The target is an acyltransferase from Aeromonas. The site of interest lies near its N-terminus, where a short helix and the neighbouring strands and loops present a mix of basic and hydrophobic side chains.

Target sequence: MNKIRLWLRNKIYCQPGNEINISGRVRVRRCKISLKGHGCSLTLHPDVNLRGVNIEIDGINCHINIGANTVVGENTYLSCRERDISLTIGDYCMFSRNVKVMTSDGHDIIRSGERMNYAKNITIGNKVWLADGVVVLKGGDIGDGCVIGINSVVTNKVQGNTVAVGCPAREVSKNVSWRKELTY

The starting design is a minibinder of 68 residues: SFDDEDKEDDKPLTEEAVEREVARAKARDAGISAADLMGQYAYLERIMASMNPEEQSLARLAMRLRMQ

Predicted complex (target, then binder):
């Protein structure tokens, strides 16, 4: 993608000391991309397709990686914050609309005078389908080939090739696969 | 249509293409402050160092037209 087209089609703020790395051809439009802090990066692999996505990276040594051929839909929010945190999305994923993936709670929760809710990595494997309105919170770990049902909230590990639903998401089916082709 | 933008990615970037792209960008900029736009310009200026002279000329045109 031509860098001037990228700049014209999106709202990009990247504070010095941070990087946006694009590998090969990507389709990125109507996105807001904000990198603040130091030592942070956004990496987009070939054939990534982002439409109307809000990406915020703010901290020290924080990284978002989006794997090849992954498609992310309108009004989705990806946030990677605090220190030494990664948000990793594998290849061939399909995120529908209004998805939220956040490594940090944004505010401190204090118990006995100590903060208890530090940011945690999020890992989303290959060929994962996140339906409309799915939320993945800090420490979410979704195995390859999973389907996360509409409006579900993932807070922990989901075993690969399963369907999970609910808040918090629970496995409801095993040994599944999915296809991106529309039914009919 | 935004799908038409994707098809244009395979064509060389020209001054006419920049003018079309800027017109679309300005429609999306409605209500944005000049200060917010300046932050976006700082990024483009930083990456211009890796561009050839023709690309730099197009980038400067894009910045000038978008600010108007």
């Amino acid at each position: 993608m031509n860098k001037i087209r990228l700049w014209l089609r999106n709202k990009i703020y990247c504070q010095p000391g941070n990087e946006i790395n694009i590998s090969g051809r990507v389709r990125v439009r109507r996105c807001k991309i904000s990198l603040k802090g130091h030592g942070c990066s956004l990496t987009l692999h070939p054939d990534v397709n982002l439409r109307g996505v809000n990406i915020e990276i703010d901290g020290i040594n924080c990284h978002i990686n989006i794997g090849a051929n992954t498609v992310v839909g309108e009004n989705t929010y990806l946030s990677c914050r605090e220190r030494d945190i990664s948000l990793t999305i594998g290849d061939y994923c399909m995120f529908s609309r209004n998805v939220k993936v956040m490594t940090s709670d944004g505010h401190d929760i204090i118990r006995s005078g100590e903060r208890m809710n530090y940011a945690k990595n999020i890992t989303i494997g290959n060929k994962v389908w996140l339906a409309d309105g799915v939320v993945v919170l800090k420490g979410g770990d979704i195995g390859d080939g999973c389907v996360i049902g509409i409006n579900s909230v993932v807070t922990n590990k989901v075993q690969g090739n399963t369907v999970a639903v609910g808040c918090p998401a629970r496995e409801v089916s095993k040994n599944v696969s999915w296809r991106k082709e529309l039914t009919y | 249509s935004f799908d038409d933008e994707d098809k244009e990615d395979d064509k060389p970037l020209t001054e006419e293409a920049v003018e079309r792209e800027v017109a679309r960008a300005k429609a999306r900029d409605a209500g944005i402050s000049a200060a917010d736009l300046m932050g976006q310009y700082a990024y483009l200026e930083r990456i211009m160092a890796s561009m050839n002279p023709e690309e730099q000329s197009l980038a400067r045109l894009a910045m000038r037209l978008r600010m108007q």

Every structure and outcome described here comes from computation, and none has been measured in an experiment. Each round alters the parent sequence, meaning the best design so far, and is judged against it.

## Round 1: V22->I + A25->I + A59->K

Binder residues V22 and A25, on helix 2, rest against target L8, while A59 on helix 4 touches target I4. What happens when all three grow?

The variant comes out far behind in the prediction. The binder shifts, and although I25 still meets target L8, neither I22 nor K59 holds a steady contact. Crowding or a charge beside a hydrophobic patch could be responsible, but the changes cannot be separated.

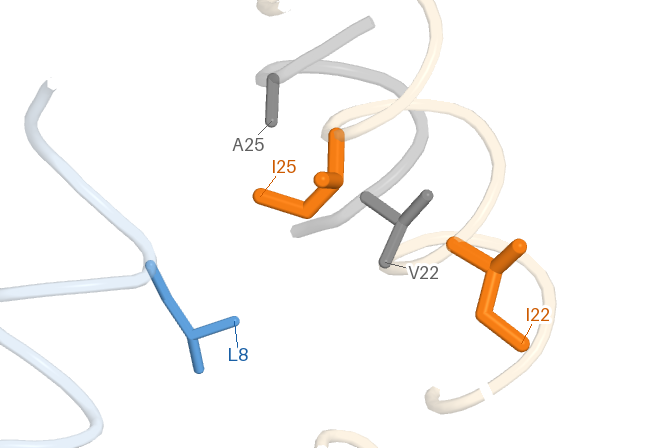
Binder changes A25->I + V22->I beside target L8, with old side chains in gray, new ones in orange and target residues in blue. Only one of the repeated predictions is pictured each time, with dashes for its possible hydrogen bonds; some don't hold up in repeat predictions, and the text doesn't count them.

## Round 2: I47->Q

I47, on binder helix 3, leans on target K3. How does a polar amide fare in its place?

It is predicted to be tolerated, and the parent sequence stays. Q47 forms a hydrogen bond with target K3, apparently an even trade for the packing.

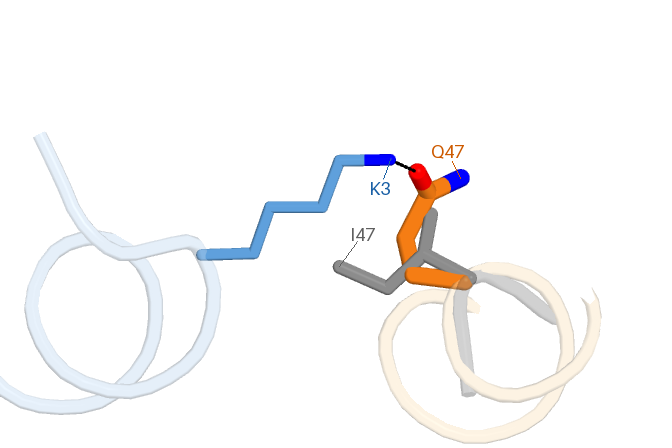
Binder change I47->Q next to target K3.

## Round 3: F2->S + L13->M + A59->L

In the binder's loops, F2 only grazes target R30, and L13 lies against target I4 and R5. Binder A59 also meets that isoleucine. What comes of shrinking the first and lengthening the others?

The result is more likely to bind, by the model, and becomes the parent sequence. M13 keeps the old contacts and reaches target N2, L59 stays on target I4, and S2 remains peripheral. Longer nonpolar side chains may enclose the start of the target helix better, though no single change can take the credit.

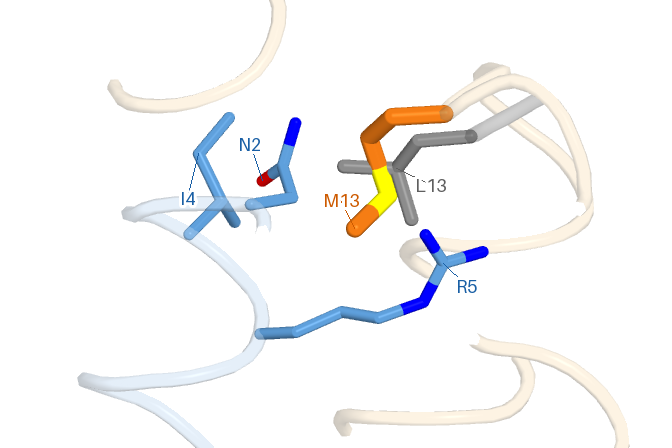
Binder change L13->M with target N2, I4 and R5.

## Round 4: S2->D

Near the binder's N-terminus, S2 hardly reaches target R30 and R51. Does a negative charge matter here?

The change is predicted to be advantageous and is carried forward. D2 lies against target R29 and forms salt bridges with R29 and R30, while binder E5 gains one with target R9. A carboxylate probably suits this arginine cluster better than a neutral hydroxyl does.

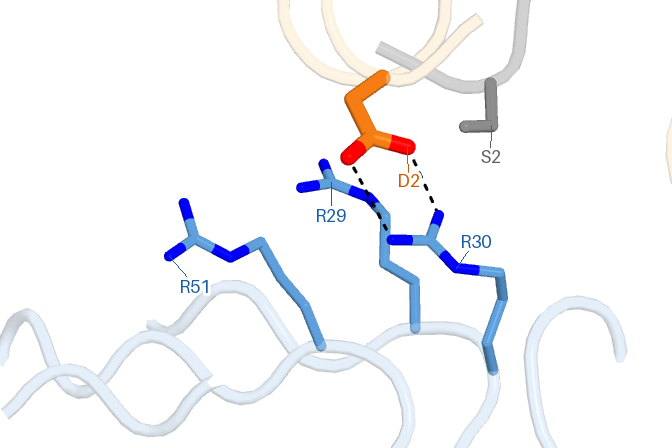
Binder change S2->D near target R29, R30 and R51, with the old binder laid onto the new pose.

## Round 5: E5->D + E21->Y + R46->Q

E5 on binder helix 1 pairs with target R9 and R29, and E21 on helix 2 with target R5 and R9. R46 on helix 3 hydrogen-bonds to the target backbone at Q15 and N18. How do other polar groups compare?

Together they are predicted to be very damaging. D5 and Y21 still hydrogen-bond to target R9 but make no salt bridges, and Q46 holds only the backbone of target N18. Lost charge pairing is a plausible cause, though this round cannot apportion it.

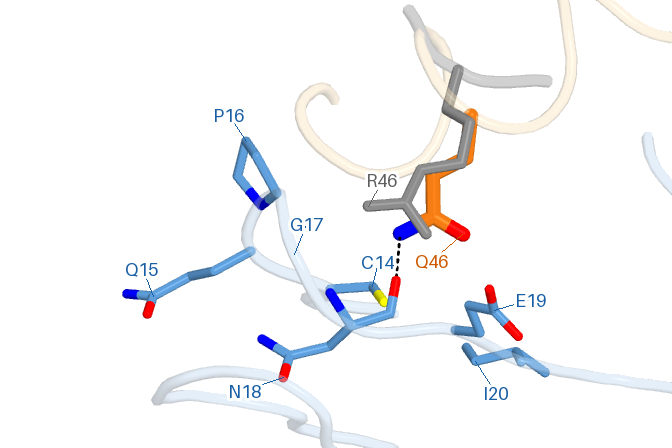
Binder change R46->Q beside the target stretch from C14 to I20.

## Round 6: E5->D

Binder E5 packs and hydrogen-bonds with target R9, and forms salt bridges with R9 and R29. What does shortening it do by itself?

The prediction is about level, so the parent sequence is kept. D5 gives up target R29 but retains its hold on R9. Binder D2 and D6 also pair with target R29, which may make the lost bridge dispensable.

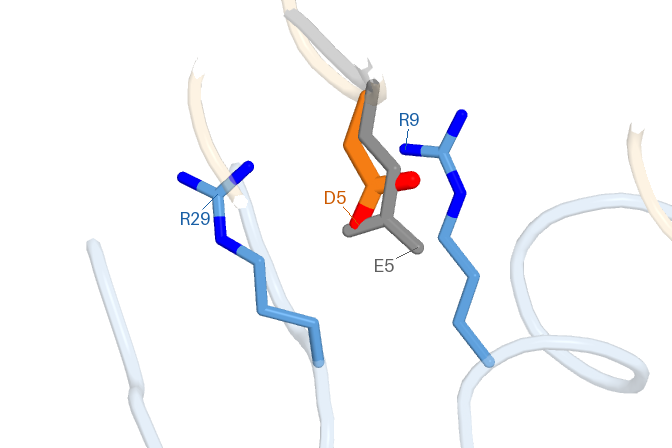
Binder change E5->D with target R9 and R29.

## Round 7: M13->F + Q40->D + L44->F

Binder M13 covers target N2, I4 and R5. On helix 3, Q40 hydrogen-bonds to target W7 and the I12 backbone while lying along K11 to Y13, and binder L44 touches target W7. How does the site take two aromatic rings and an acid?

This design is much less likely to bind, by the model. F13 keeps the same partners and F44 touches target K3, W7 and I12, but D40 retains only target K11. The lost hydrogen bonds may outweigh the added packing, or the rings may fit poorly.

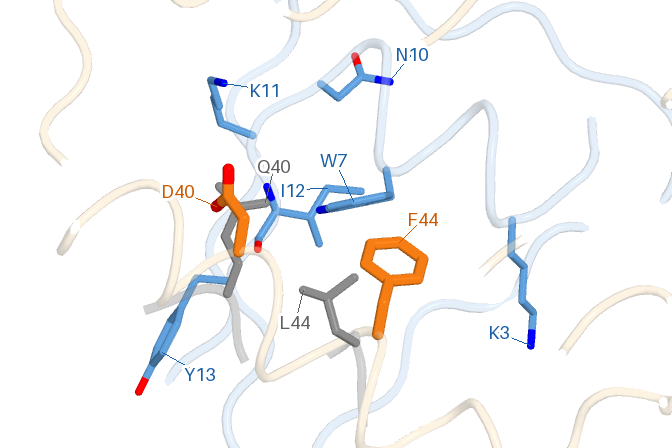
Binder changes Q40->D + L44->F among target K3, W7 and N10 to Y13.

## Round 8: E21->Y

Binder E21 rests on target R5 and pairs its charge with R5 and R9. What if tyrosine replaces it, with nothing else altered?

The variant falls far behind in the prediction. Y21 hydrogen-bonds to target R5 and packs against R5 and L8, but the salt bridges are gone. A neutral ring seems a poor substitute for a charge between arginines, and this change could account for much of round 5.

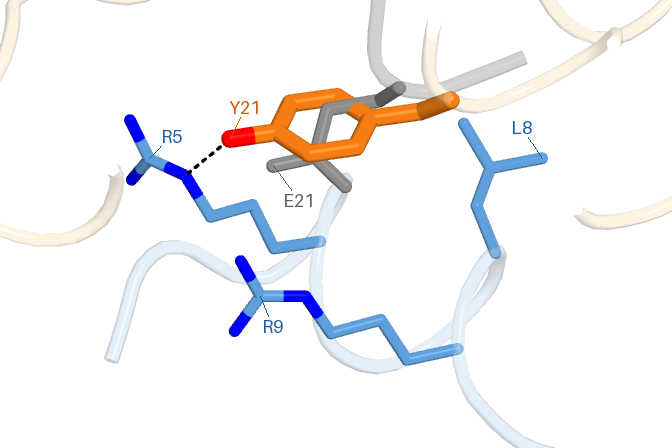
Binder change E21->Y with target R5, L8 and R9.

## Round 9: R46->N

Binder R46 donates hydrogen bonds to the target backbone at Q15 and N18. Asparagine is also a donor, so how does it compare?

It is predicted to be damaging. N46 merely brushes target C14, Q15, P16 and N18, and the bonds of binder Q40 rearrange. The shorter side chain probably lacks the reach to hold this loop.

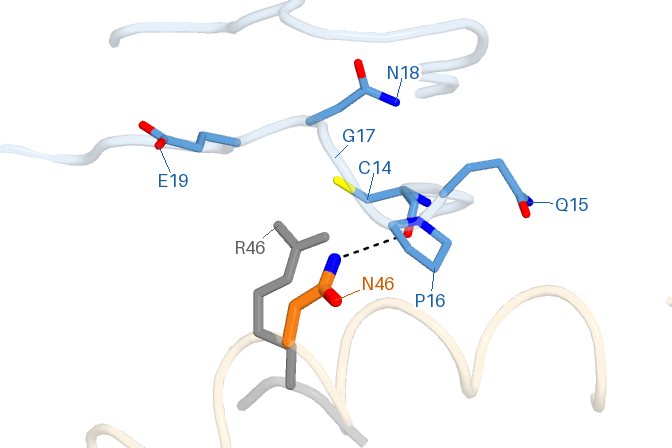
Binder change R46->N beside target residues C14 to E19.

## Round 10: E55->L

E55, on binder helix 4, makes only glancing contact with target I4. Does a hydrophobic side chain make a difference?

The swap is predicted to be tolerated, with no clear gain, and is not carried forward. L55 only skims target N2 and I4, and binder S50 loses its hydrogen bond to target K3. The position seems too peripheral to matter much.

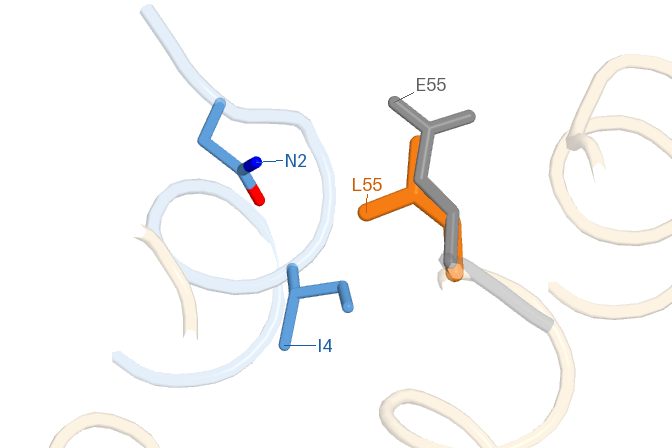
Binder change E55->L near target N2 and I4.

## Round 11: D6->E + P12->T + Y43->I

D6 on binder helix 1 pairs with target R29, and loop residue P12 scarcely meets target R5. Y43 on helix 3 nestles among target W7, I12, C14 and I20. Where do these replacements leave the design?

They put it far behind in the prediction. E6 keeps the salt bridge and T12 stays marginal, but I43 touches only target I12. Losing the ring's broad coverage is the likeliest explanation, although that change is not tested alone.

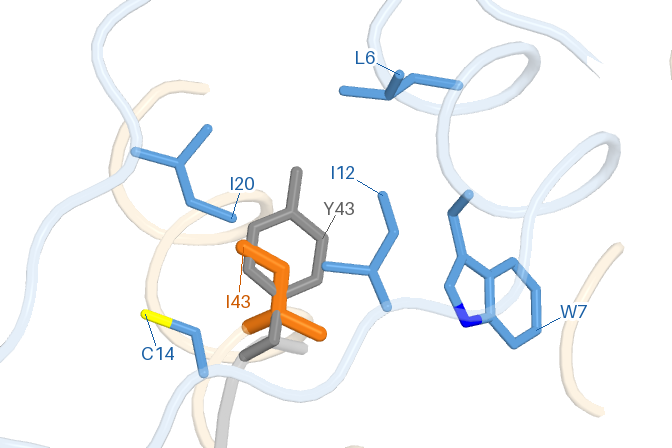
Binder change Y43->I with target L6, W7, I12, C14 and I20.

## Round 12: E21->G + G39->N + A62->V

Binder E21 bridges target R5 and R9, G39 on helix 3 sits at the fringe of target Y13 and Q15, and A62 on helix 4 touches target L8. What follows from removing one side chain and enlarging the others?

By the model, the variant is less likely to bind. N39 now packs against target Y13 and V62 stays on target L8, but G21 cannot pair with the arginines. That loss probably dominates, and glycine may also loosen the helix.

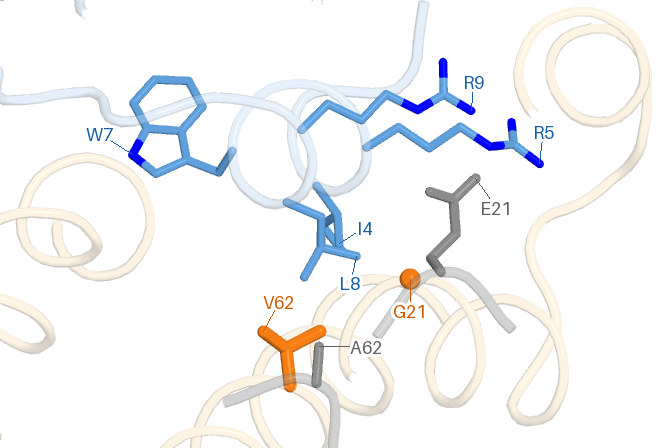
Binder changes E21->G + A62->V around target I4, R5, W7, L8 and R9.

## Round 13: E21->K

The carboxylate of binder E21 faces target R5 and R9. What does reversing the charge do?

The reversal is predicted to be highly damaging. K21 still lies against target R5, but its positive charge sits close to both arginines. Repulsion has presumably replaced attraction.

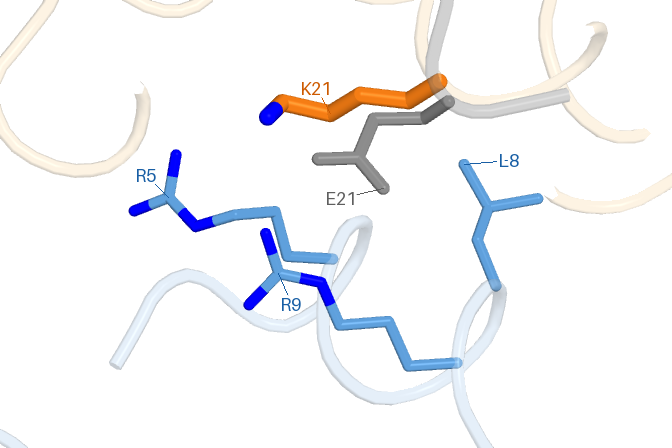
Binder change E21->K facing target R5, L8 and R9.

## Round 14: D9->Q + R46->V + I47->E

D9 on binder helix 1 pairs with target R9, binder R46 holds the backbone of target Q15 and N18, and binder I47 touches target K3. How does this redistribution of charges play out?

The design comes out far behind in the prediction. E47 gains a salt bridge with target K3, and Q9 trades its own for contacts with target M1, R5 and V26. V46 has no lasting partner, and binder E5 loses its salt bridges. Weaker anchoring at both the target loop and the arginines may explain the drop.

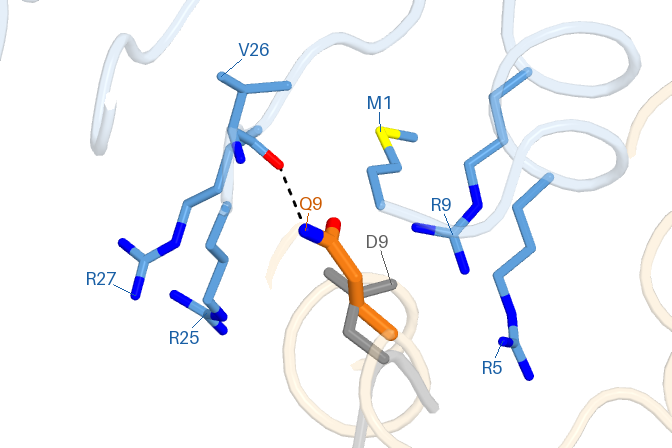
Binder change D9->Q with target M1, R5, R9 and R25 to R27.

## Round 15: E21->W

Binder E21 pairs with target R5 and R9, and arginines can also stack on aromatic rings. How does tryptophan do?

It leaves the design much less likely to bind, by the model. W21 packs against target L8 and R9 without salt bridges, and binder Q40 loses its hydrogen bonds. As with tyrosine, added surface apparently cannot replace the negative charge.

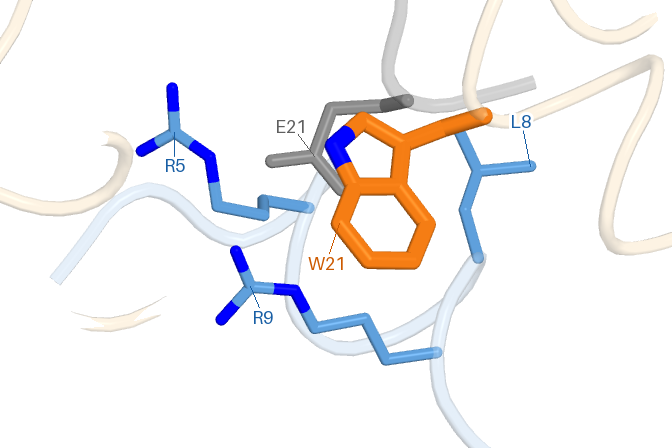
Binder change E21->W beside target R5, L8 and R9.

## Round 16: A25->K

In the parent sequence, A25 on binder helix 2 is only lightly in touch with target L8. What does a long, basic side chain bring?

The change is predicted to be damaging. K25 hydrogen-bonds to the target backbone at W7 and N10 and packs against W7 and L8. However, binder E21 loses its salt bridge to target R5, as does binder E5 to target R9. The larger residue seems to win its contacts at the cost of more valuable ones.

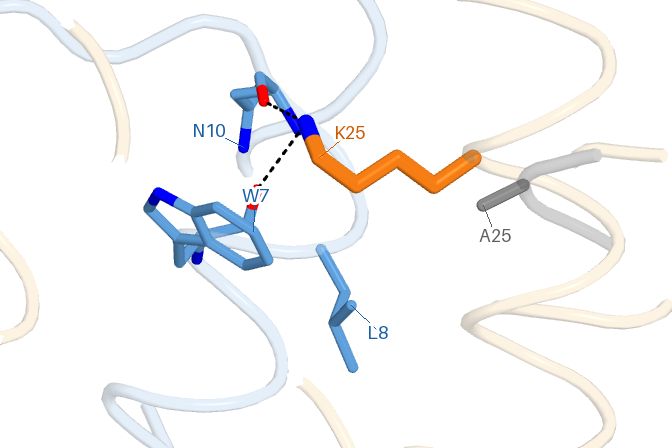
Binder change A25->K with target W7, L8 and N10.

## Round 17: E21->Y + V22->S + L59->W

Binder E21 engages target R5 and R9, while binder V22 and L59 rest on target L8 and I4, respectively. What happens with two large rings and a small polar residue?

The variant lands far behind in the prediction. The model cannot place the binder reliably, so there are no contacts to explain the result. E21->Y is already costly alone, and the part played by the other changes is unknown.

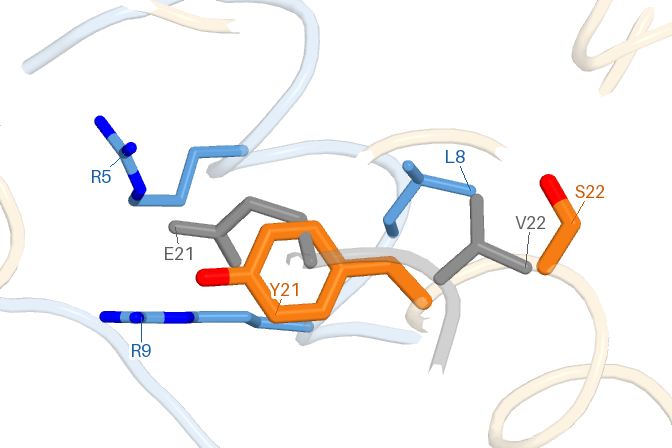
Binder changes E21->Y + V22->S with target R5, L8 and R9.

## The resulting design

The best design is the one from round 4, which comes out far ahead of the start in the prediction and has a confidently modelled interface. It carries F2->D + L13->M + A59->L.

Final sequence: SDDDEDKEDDKPMTEEAVEREVARAKARDAGISAADLMGQYAYLERIMASMNPEEQSLLRLAMRLRMQ

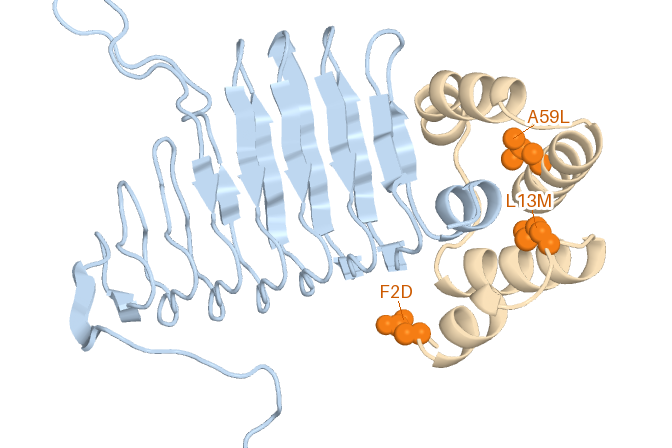
The whole final complex, with the target in pale blue, the binder in pale orange and side chains that differ from the start as orange spheres.

The predictions favor a binder that meets this target's arginines with acids. The clearest case is binder E21, between target R5 and R9. An aspartate at binder position 2 adds pairing with target R29 and R30, supported by acids at binder positions 5, 6 and 9, with either glutamate or aspartate serving at 5.

Around target I4, W7 and L8, they favor moderately sized nonpolar side chains, such as binder M13, V22, L44 and L59, with alanine kept at 25. Along the adjoining target strand and loop, they favor binder Q40 for hydrogen bonds, Y43 for broad packing and R46 for reach. Of these, only positions 25 and 46 are tested singly, so the rest are less certain. Binder positions 47 and 55 show some latitude.

The predictions argue against an aromatic or basic residue at binder position 21, a shorter side chain at 46, and extra bulk at 25. They also disfavor new contacts that come at the expense of the salt bridges to target R5 and R9.